# Fitting an antibody to a lysine-rich SH3 domain

A small domain rich in lysine poses a chemical problem: its charged side chains are flexible and well solvated, so a binder must repay the cost of taking them out of water. The target here was an SH3 domain-containing protein from Pedobacter, possibly just one domain of it.

Target: MVNKKSSSVGKGGFANDLVEPLSVVRVKEINLHSGPGLSYPVIEKLKLNQKLKRLAKKGKWARVKVSSSGTLGYCKLEGIK

Starting antibody Fv: VH: QVQLVQSGAEVKKPGSSVKVSCKASGGTFNNYFISWVRQAPGQGLEWMGWINVTVGSKNYAQKFQGRVIITADESSNTAYMELNSLKSEDTAVYYCAKNGLLYDGSSIIYDPFVLGIWGQGTMVTVSS VL: DIVLTQTPLSLPVSLGDQASISCRSSQSLLDDFGDNLLHWYLQKPGQSPKLLIYKASNRFSGVPDRFSGSGSGTDFTLKISRVEAEDLGVYFCSQPMHAPGLTFGAGTKLELK

A model of the two together, with the target as the first chain:
């Protein structure tokens, strides 16, 4: 399991450090949304063990970059590790 | 510097179909979203749908559901929009657009719905 | 469905004037990360639209600093501190957040008096 080092304000921010820059999807499938909420359109479906770069987090949501597609999006923090 | 180059103007009869192409030049459109937006003469902008070029996932505006087909060919860096069962009110300029590169401080970010790069437009005229 | 209401629909100006364009949303555009998902585009005569401002207040690359955006939630403003001839055209606000999806305001035409 890779622990995330991230902030709510990317490289220039002062958010708490996470231990690993790489995250993976921890459940069978999660939705990647265009914004940090269920009301935002799903732009990609992500599968178990799919690799992500976690860029930021706020509340229940992570802003991520999907390693395989390069897509920026938002997913539930609980769905990744 | 990616540019989007669209196919040429078309004149169509009611009931027919049109397929407009949108080719990325100066780079690839791998890992990008392409939206299609149209503009009837003298009117505002109307979003039709988008495709995630890398994954193939799509979303169509409800108004066009059942009539529009958006596809992409990653190997040729080309997206397509096909509109079926044309009516005179479909006369418009059809644009493709992709997300631009945005910055959050010094970090590059991708926001699929901030349309930073637009094609030149394709006039489609539907008349009997 | 969300409605974006732009005012005015036509804004006559003299070159050098300050101009102010409003976009009001029927639903809040403020997301959980504190971003307002409201974007501004300019369409000059005979041209494709061009992005000016994203997330309410951020100038896109190459956009002059005489353009500024402000507002939060439901009320947004685009200001031009000194109008130049190349600023003439139709300004559209846009939101990607709410049903029915990516939508645009009706536009504000900035034109010479």
């Amino acid at each position: 399991m890779v622990n995330k080092k991230s902030s709510s304000v990317g490289k220039g921010g002062f958010a708490n450090d996470l231990v690993e820059p790489l995250s993976v999807v921890r459940v069978k499938e999660i939705n990647l949304h265009s914004g940090p909420g269920l009301s935002y359109p799903v732009i990609e479906k992500l599968k178990l063990n799919q690799k992500l770069k976690r860029l930021a987090k706020k509340g229940k949501w992570a802003r991520v970059k999907v390693s395989s597609s390069g897509t920026l999006g938002y997913c539930k923090l609980e769905g990744i590790k | 510097q990616v540019q989007l180059v669209q196919s040429g103007a078309e004149v169509k009869k009611p009931g027919s179909s049109v397929k407009v192409s949108c080719k990325a030049s100066g780079g690839t459109f791998n890992n990008y979203f392409i939206s299609w937006v149209r503009q009837a003469p003298g009117q505002g902008l109307e979003w039709m749908g988008w495709i995630n070029v890398t994954v193939g996932s799509k979303n169509y505006a409800q108004k066009f559901q059942g009539r529009v087909i958006i596809t992409a060919d990653e190997s040729s860096n080309t997206a397509y929009m096909e509109l079926n069962s044309l009516k005179s009110e479909d006369t418009a300029v059809y644009y493709c657009a992709k997300n631009g590169l945005l910055y959050d401080g010094s970090s590059i970010i991708y926001d699929p719905f901030v349309l930073g790069i637009w094609g030149q437009g394709t006039m489609v005229t539907v008349s009997s | 469905d969300i409605v974006l209401t732009q005012t005015p629909l036509s804004l006559p100006v003299s070159l050098g004037d300050q101009a102010s364009i409003s976009c009001r949303s029927s639903q809040s555009l403020l997301d959980d990360f504190g971003d307002n998902l409201l974007h501004w585009y300019l369409q000059k005569p005979g041209q494709s639209p061009k992005l000016l401002i994203y997330k309410a207040s951020n100038r896109f690359s190459g956009v002059p600093d005489r353009f500024s955006g402000s507002g939060s939630g439901t009320d947004f403003t685009l200001k031009i501190s000194r109008v130049e001839a190349e600023d003439l055209g139709v300004y559209f606000c846009s939101q990607p957040m709410h049903a029915p999806g990516l939508t645009f305001g009706a536009g504000t035409k900035l034109e010479l008096k």

All structures were modelled, and each gain, loss or tie in binding was decided by computation, without measurement. Numbering runs sequentially along each chain, and antibody residues are marked heavy or light. The starting Fv, the first lead, had no reliable docked position.

## Round 1: light p.Leu37Phe

This CDR-L1 mutation was predicted to be advantageous and gave a new lead. The Fv now settled into a pose, with light Phe37 grazing target Ser34 and Tyr74. Such faint contacts did not fully explain the gain.

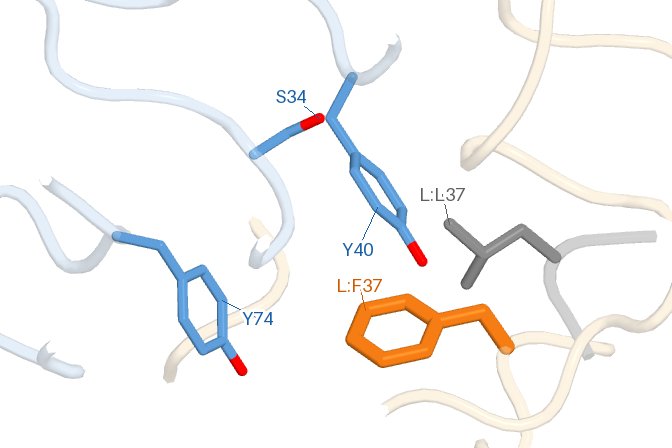
Light p.Leu37Phe near target Ser34, Tyr40 and Tyr74, with the old side chain gray, the new one orange and the target blue. Dashes in these pictures mark polar contacts in a single prediction; the text goes by what most predictions agree on, which may be fewer bonds.

## Round 2: light p.Phe33Trp

Computed binding went down with this larger CDR-L1 ring, so it was dropped. Light Phe33 had nestled against target Pro36, Ala56, Lys57, Lys58, Trp61, Arg63 and Tyr74. Tryptophan left no dependable pose, perhaps because it overfilled that space.

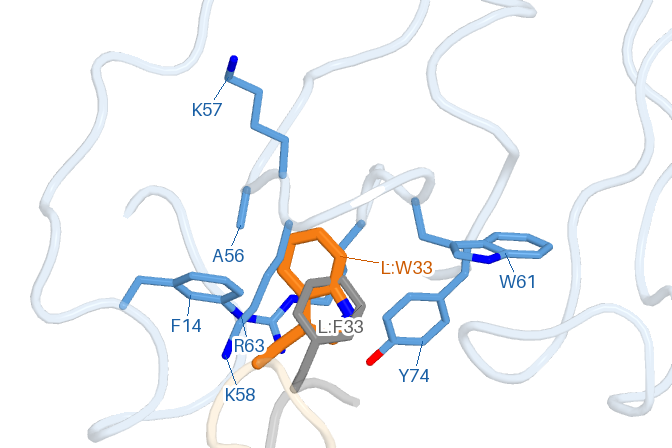
Light p.Phe33Trp with target Lys58, Trp61, Arg63 and Tyr74.

## Round 3: heavy p.Asn31Thr, heavy p.Asn52His, light p.Asp31Phe

This trio was a much poorer predicted binder and was discarded. Heavy Asn31 (CDR-H1) and Asn52 (CDR-H2) had only brushed the target around Thr71, while light Asp31 (CDR-L1) had rested on target Pro36. The pose became uncertain, and no single mutation could be blamed.

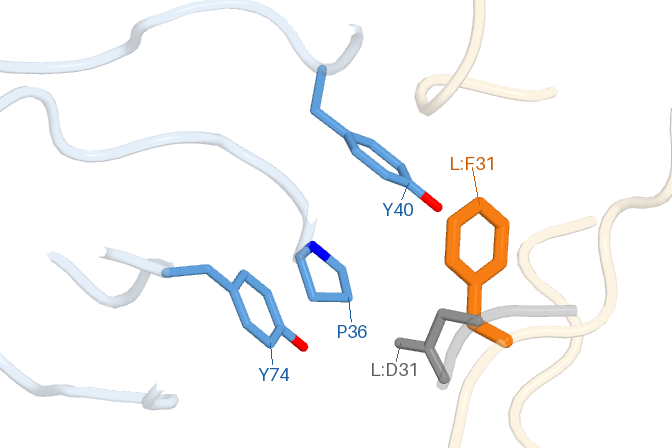
Light p.Asp31Phe, overlaid on the earlier pose, with target Pro36, Tyr40 and Tyr74.

## Round 4: heavy p.Tyr103Asn, p.Ile109Pro, p.Phe113Glu

These CDR-H3 mutations were predicted to be very damaging and were not kept. Heavy Tyr103 had made no stable contact, but heavy Ile109 had covered target Leu72, and heavy Phe113 target Ser34 and Ile43. Proline's backbone constraint or a charge beside nonpolar surface may have cost the Fv its defined pose.

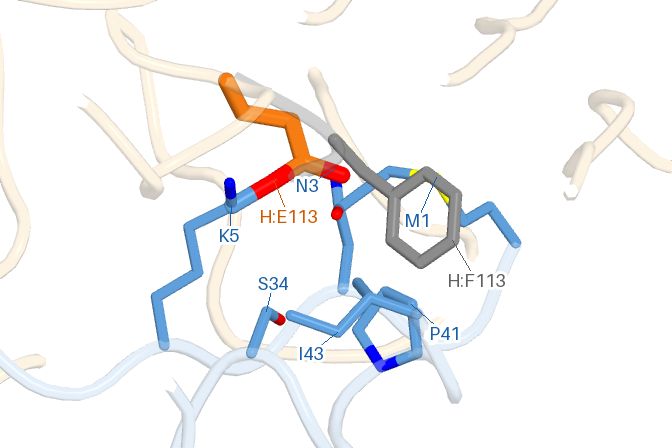
Heavy p.Phe113Glu with target Ser34, Pro41 and Ile43.

## Round 5: heavy p.Ile108Ala

Computed binding went up, making this CDR-H3 variant the current lead. The isoleucine had held no lasting contact, whereas the heavy Ala108 backbone hydrogen-bonded to target Lys65. The pose shifted, and heavy Tyr110 paired its backbone with those of target Gly70 and Leu72. Shedding bulk probably let the loop lie along this strand.

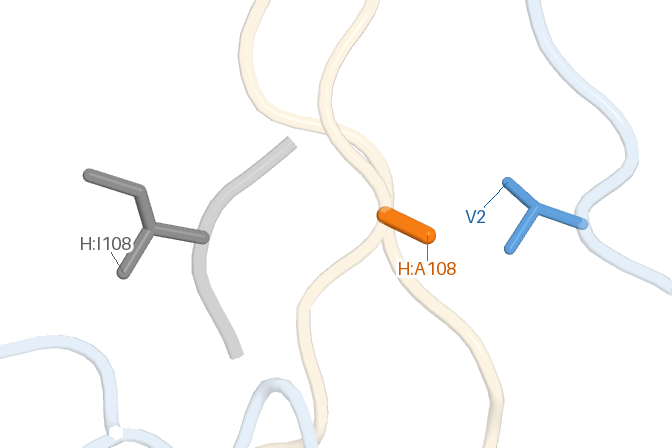
Heavy p.Ile108Ala near target Val2, with the old binder overlaid on the new pose.

## Round 6: light p.Met97Tyr

Tyrosine at this CDR-L3 position was predicted to be very harmful and was rejected. Light Met97 had leaned on target loop residue Tyr40, and the variant could not be placed reliably. A rigid ring may not fit where flexible methionine did.

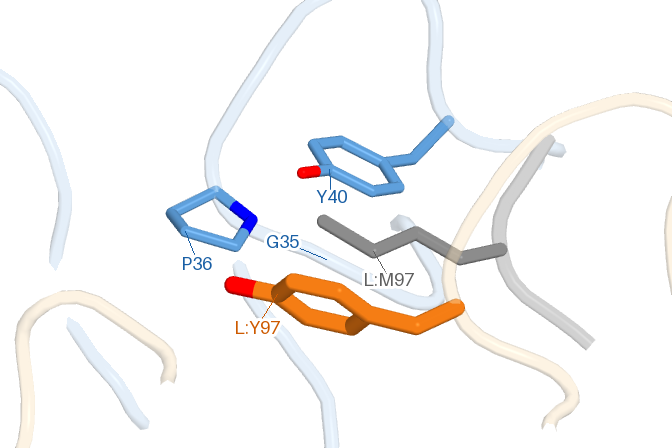
Light p.Met97Tyr with target Gly35, Pro36 and Tyr40.

## Round 7: heavy p.Tyr103His, light p.Asp35Leu, light p.Lys55Arg

The combination lowered computed binding, so the lead stood. Leucine removed the salt bridge from light Asp35 (CDR-L1) to target Arg63, and the other two positions lost glancing contacts. The pose moved, breaking the backbone bonds gained in round 5. The missing charge pair was a plausible cause, though it was not isolated.

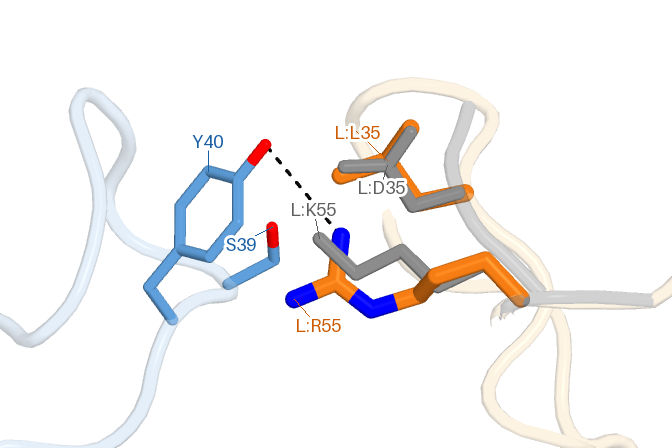
Light p.Asp35Leu and p.Lys55Arg with target Ser39 and Tyr40, the old binder overlaid on the new pose.

## Round 8: heavy p.Trp50Met, p.Ala108Asp, p.Tyr110Arg

This variant was a poorer predicted binder and was set aside. Heavy Met50 (CDR-H2) still met target Ile43, heavy Asp108 and Arg110 kept their backbone bonds, and the arginine added a hydrogen bond to the target Ser69 backbone. As the pose shifted, heavy Ser57 lost a bond to the target Ile43 backbone and heavy Asn59 gained one to that of Val42. These exchanges offered no clear explanation.

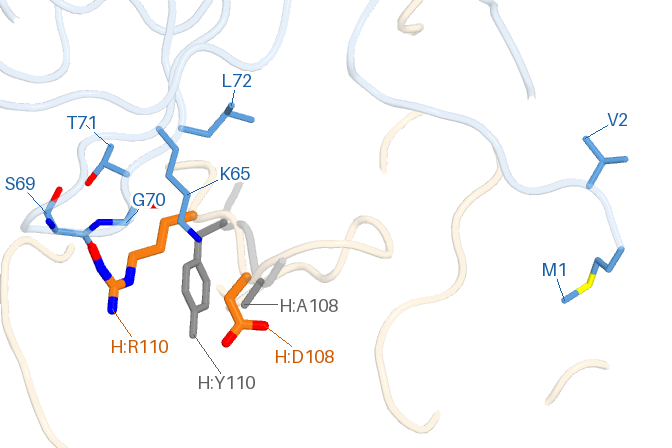
Heavy p.Tyr110Arg and p.Ala108Asp with target Lys65, Ser69, Gly70 and Leu72.

## Round 9: heavy p.Ser107Glu, p.Pro112Val

This CDR-H3 pair was predicted to be helpful, and both mutations were carried forward. Where serine had only skimmed target Lys65, heavy Glu107 formed salt bridges with target Lys53 and Lys65 and lay against Leu55, despite the like charge of nearby target Glu20. Heavy Val112 turned proline's light touch on target Ile43 into firm packing. Either could have driven the gain.

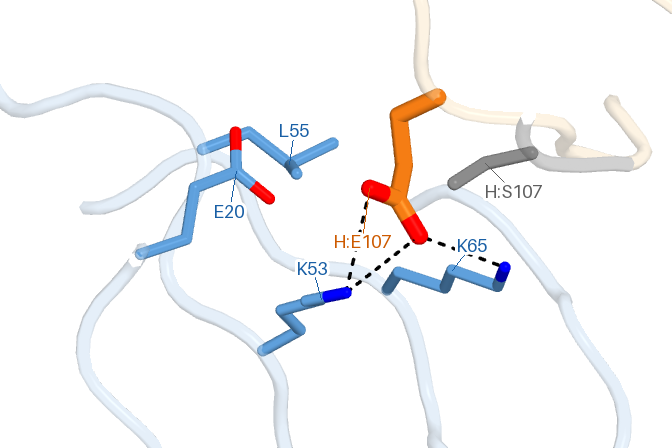
Heavy p.Ser107Glu among target Glu20, Lys53, Leu55 and Lys65.

## Round 10: heavy p.Tyr110Leu

Computed binding fell sharply with this CDR-H3 mutation, which was not retained. Leucine preserved both the backbone bonds to target Gly70 and Leu72 and the packing on Gly70, so the contacts did not account for the drop. The aromatic ring may have supported the loop's shape.

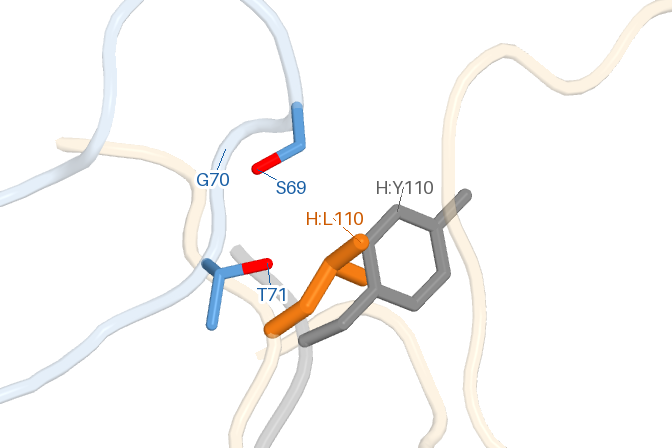
Heavy p.Tyr110Leu beside target Ser69, Gly70 and Thr71.

## Round 11: heavy p.Asp104Gly, p.Glu107Met, p.Phe113Ser

Together these were predicted to be severely damaging, leaving the lead unchanged. They removed the CDR-H3 acids that had bridged to target Arg63, Lys53 and Lys65, along with the ring that had covered target Ser34 and Pro41. No trustworthy pose remained, probably because several anchors went at once.

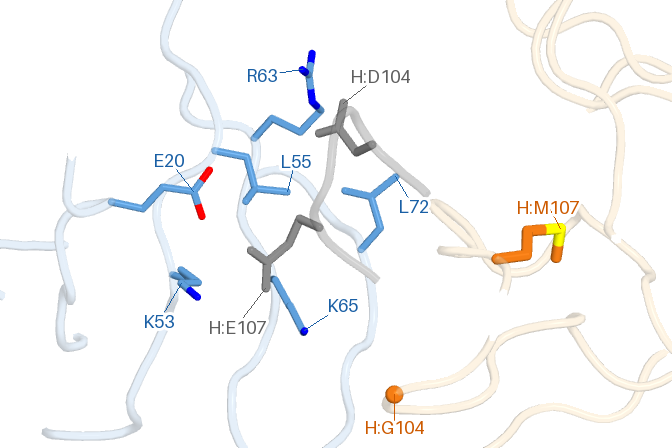
Heavy p.Glu107Met and p.Asp104Gly, overlaid on the earlier pose, with target Lys53, Arg63 and Lys65.

## Round 12: light p.His98Arg

This CDR-L3 mutation was predicted to be harmless, but was not adopted. Histidine had made no consistent contact, while arginine just reached target Ser39 and Pro41, and light Phe37 gained packing on target Gly35. These additions apparently counted for little.

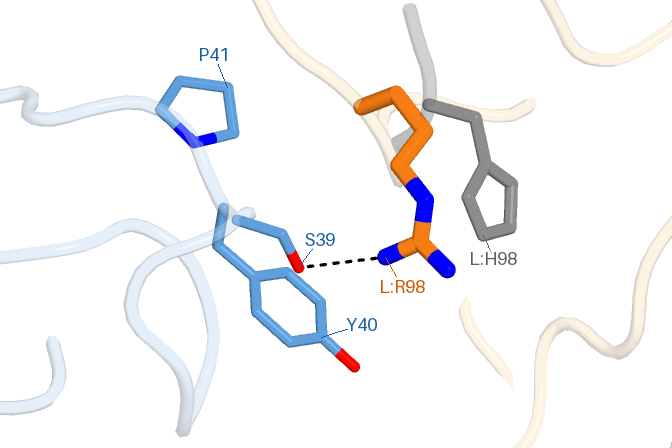
Light p.His98Arg near target Ser39, Tyr40 and Pro41.

## Round 13: heavy p.Asn99Pro, light p.His98Arg, light p.Leu102Ile

Computed binding rose greatly, and all three entered the current lead. Light Arg98 skirted target Ser39, Tyr40 and Pro41, and light Phe37 now pressed on target Gly35 and Tyr40. Neither heavy 99 (CDR-H3) nor light 102 (CDR-L3) touched the target steadily, before or after. Since the arginine alone had been neutral, its partners may have helped by shaping the loops, though the contacts could not show this.

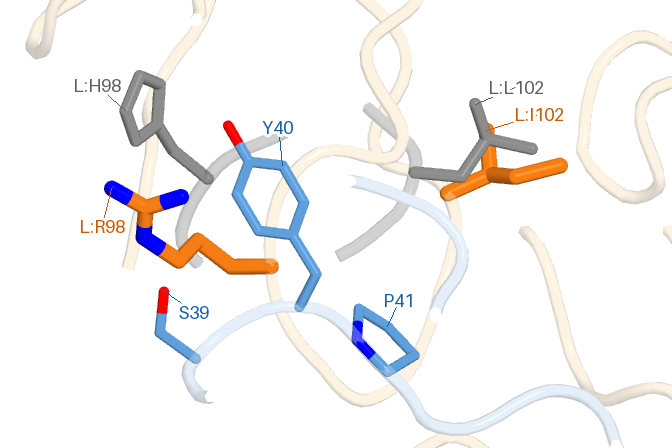
Light p.His98Arg and p.Leu102Ile with target Ser39, Tyr40 and Pro41.

## Round 14: light p.Asp31Asn

Neutralizing this CDR-L1 acid gave a poorer predicted binder, so aspartate stayed. Both side chains rested on target Pro36, and light Phe37 even gained packing on target Tyr74. The contacts left the loss unexplained, but weaker long-range attraction to the basic target was possible.

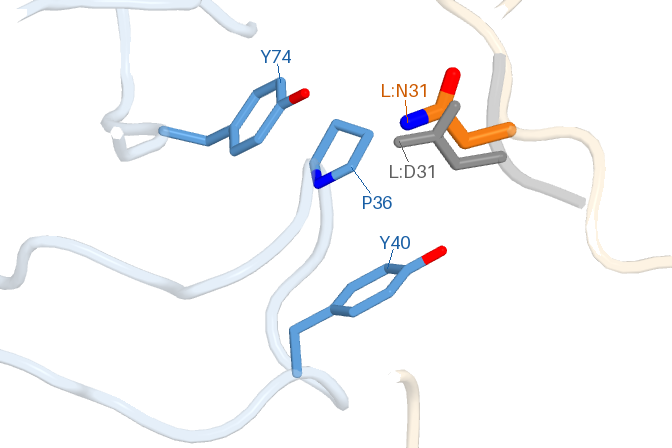
Light p.Asp31Asn with target Pro36, Tyr40 and Tyr74.

## Round 15: heavy p.Asn31Asp, heavy p.Phe113Trp, light p.Phe33Ile

This set was predicted to be highly damaging and was abandoned. Heavy Asn31 had been peripheral, but heavy Phe113 had covered target Ser34, Pro41 and Ile43, and light Phe33 had filled the site around target Trp61. The pose lost definition, plausibly because one or both replacements fitted worse than phenylalanine.

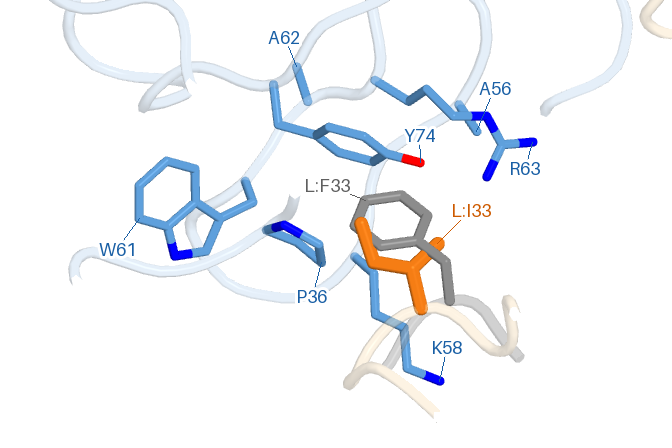
Light p.Phe33Ile, overlaid on the earlier pose, with target Pro36, Trp61, Arg63 and Tyr74.

## Round 16: heavy p.Asn31Thr, light p.Phe37Gly

The pair was predicted to be tolerated, and the lead was retained. Heavy Thr31 still brushed target Thr71, while light Gly37 gave up the packing on target Gly35 and Tyr40. The ring seemed dispensable by this stage, unless threonine compensated.

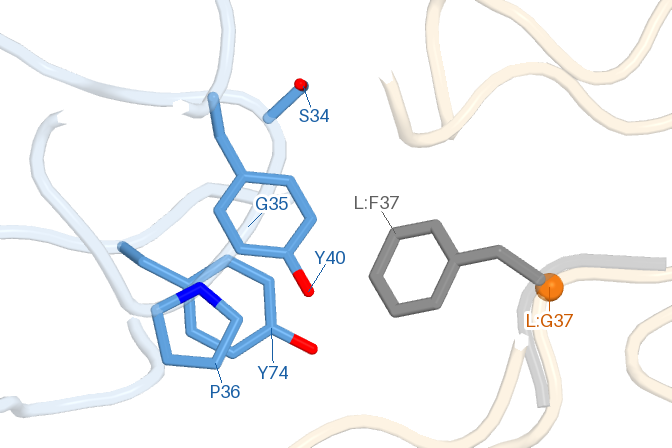
Light p.Phe37Gly with target Gly35, Pro36 and Tyr40.

## What the predictions favor

The best design came from round 13, a far better predicted binder than the start, with a confidently modelled interface. It carried heavy p.Asn99Pro, p.Ser107Glu, p.Ile108Ala and p.Pro112Val, and light p.Leu37Phe, p.His98Arg and p.Leu102Ile.

Final Fv: VH: QVQLVQSGAEVKKPGSSVKVSCKASGGTFNNYFISWVRQAPGQGLEWMGWINVTVGSKNYAQKFQGRVIITADESSNTAYMELNSLKSEDTAVYYCAKPGLLYDGSEAIYDVFVLGIWGQGTMVTVSS VL: DIVLTQTPLSLPVSLGDQASISCRSSQSLLDDFGDNFLHWYLQKPGQSPKLLIYKASNRFSGVPDRFSGSGSGTDFTLKISRVEAEDLGVYFCSQPMRAPGITFGAGTKLELK

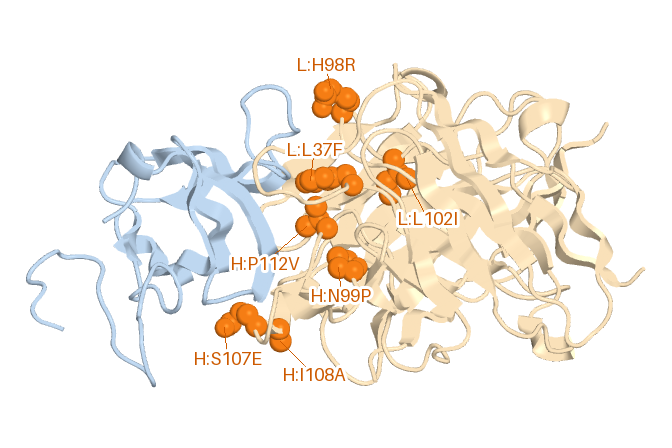
The final complex, with the target pale blue, the binder pale orange and side chains changed from the start as orange spheres.

The predictions favored acids facing the target's basic strands: heavy Glu107 at target Lys53 and Lys65, and heavy Asp104 and light Asp35 at target Arg63. They also favored a small residue at heavy 108 and tyrosine at heavy 110, where CDR-H3 paired with the backbone of target Gly70 and Leu72.

Nonpolar packing completed the modelled interface, with light Phe33 by target Trp61 and Tyr74, light Met97 on target Tyr40, heavy Ile109 on target Leu72, and heavy Trp50, Val112 and Phe113 around target Ile43.

The models argued against larger rings at light 33 or 97, leucine at heavy 110, and neutralizing light Asp31. Removing the salt-bridging acids or replacing heavy Phe113 also looked risky, although those changes were tested only in combination.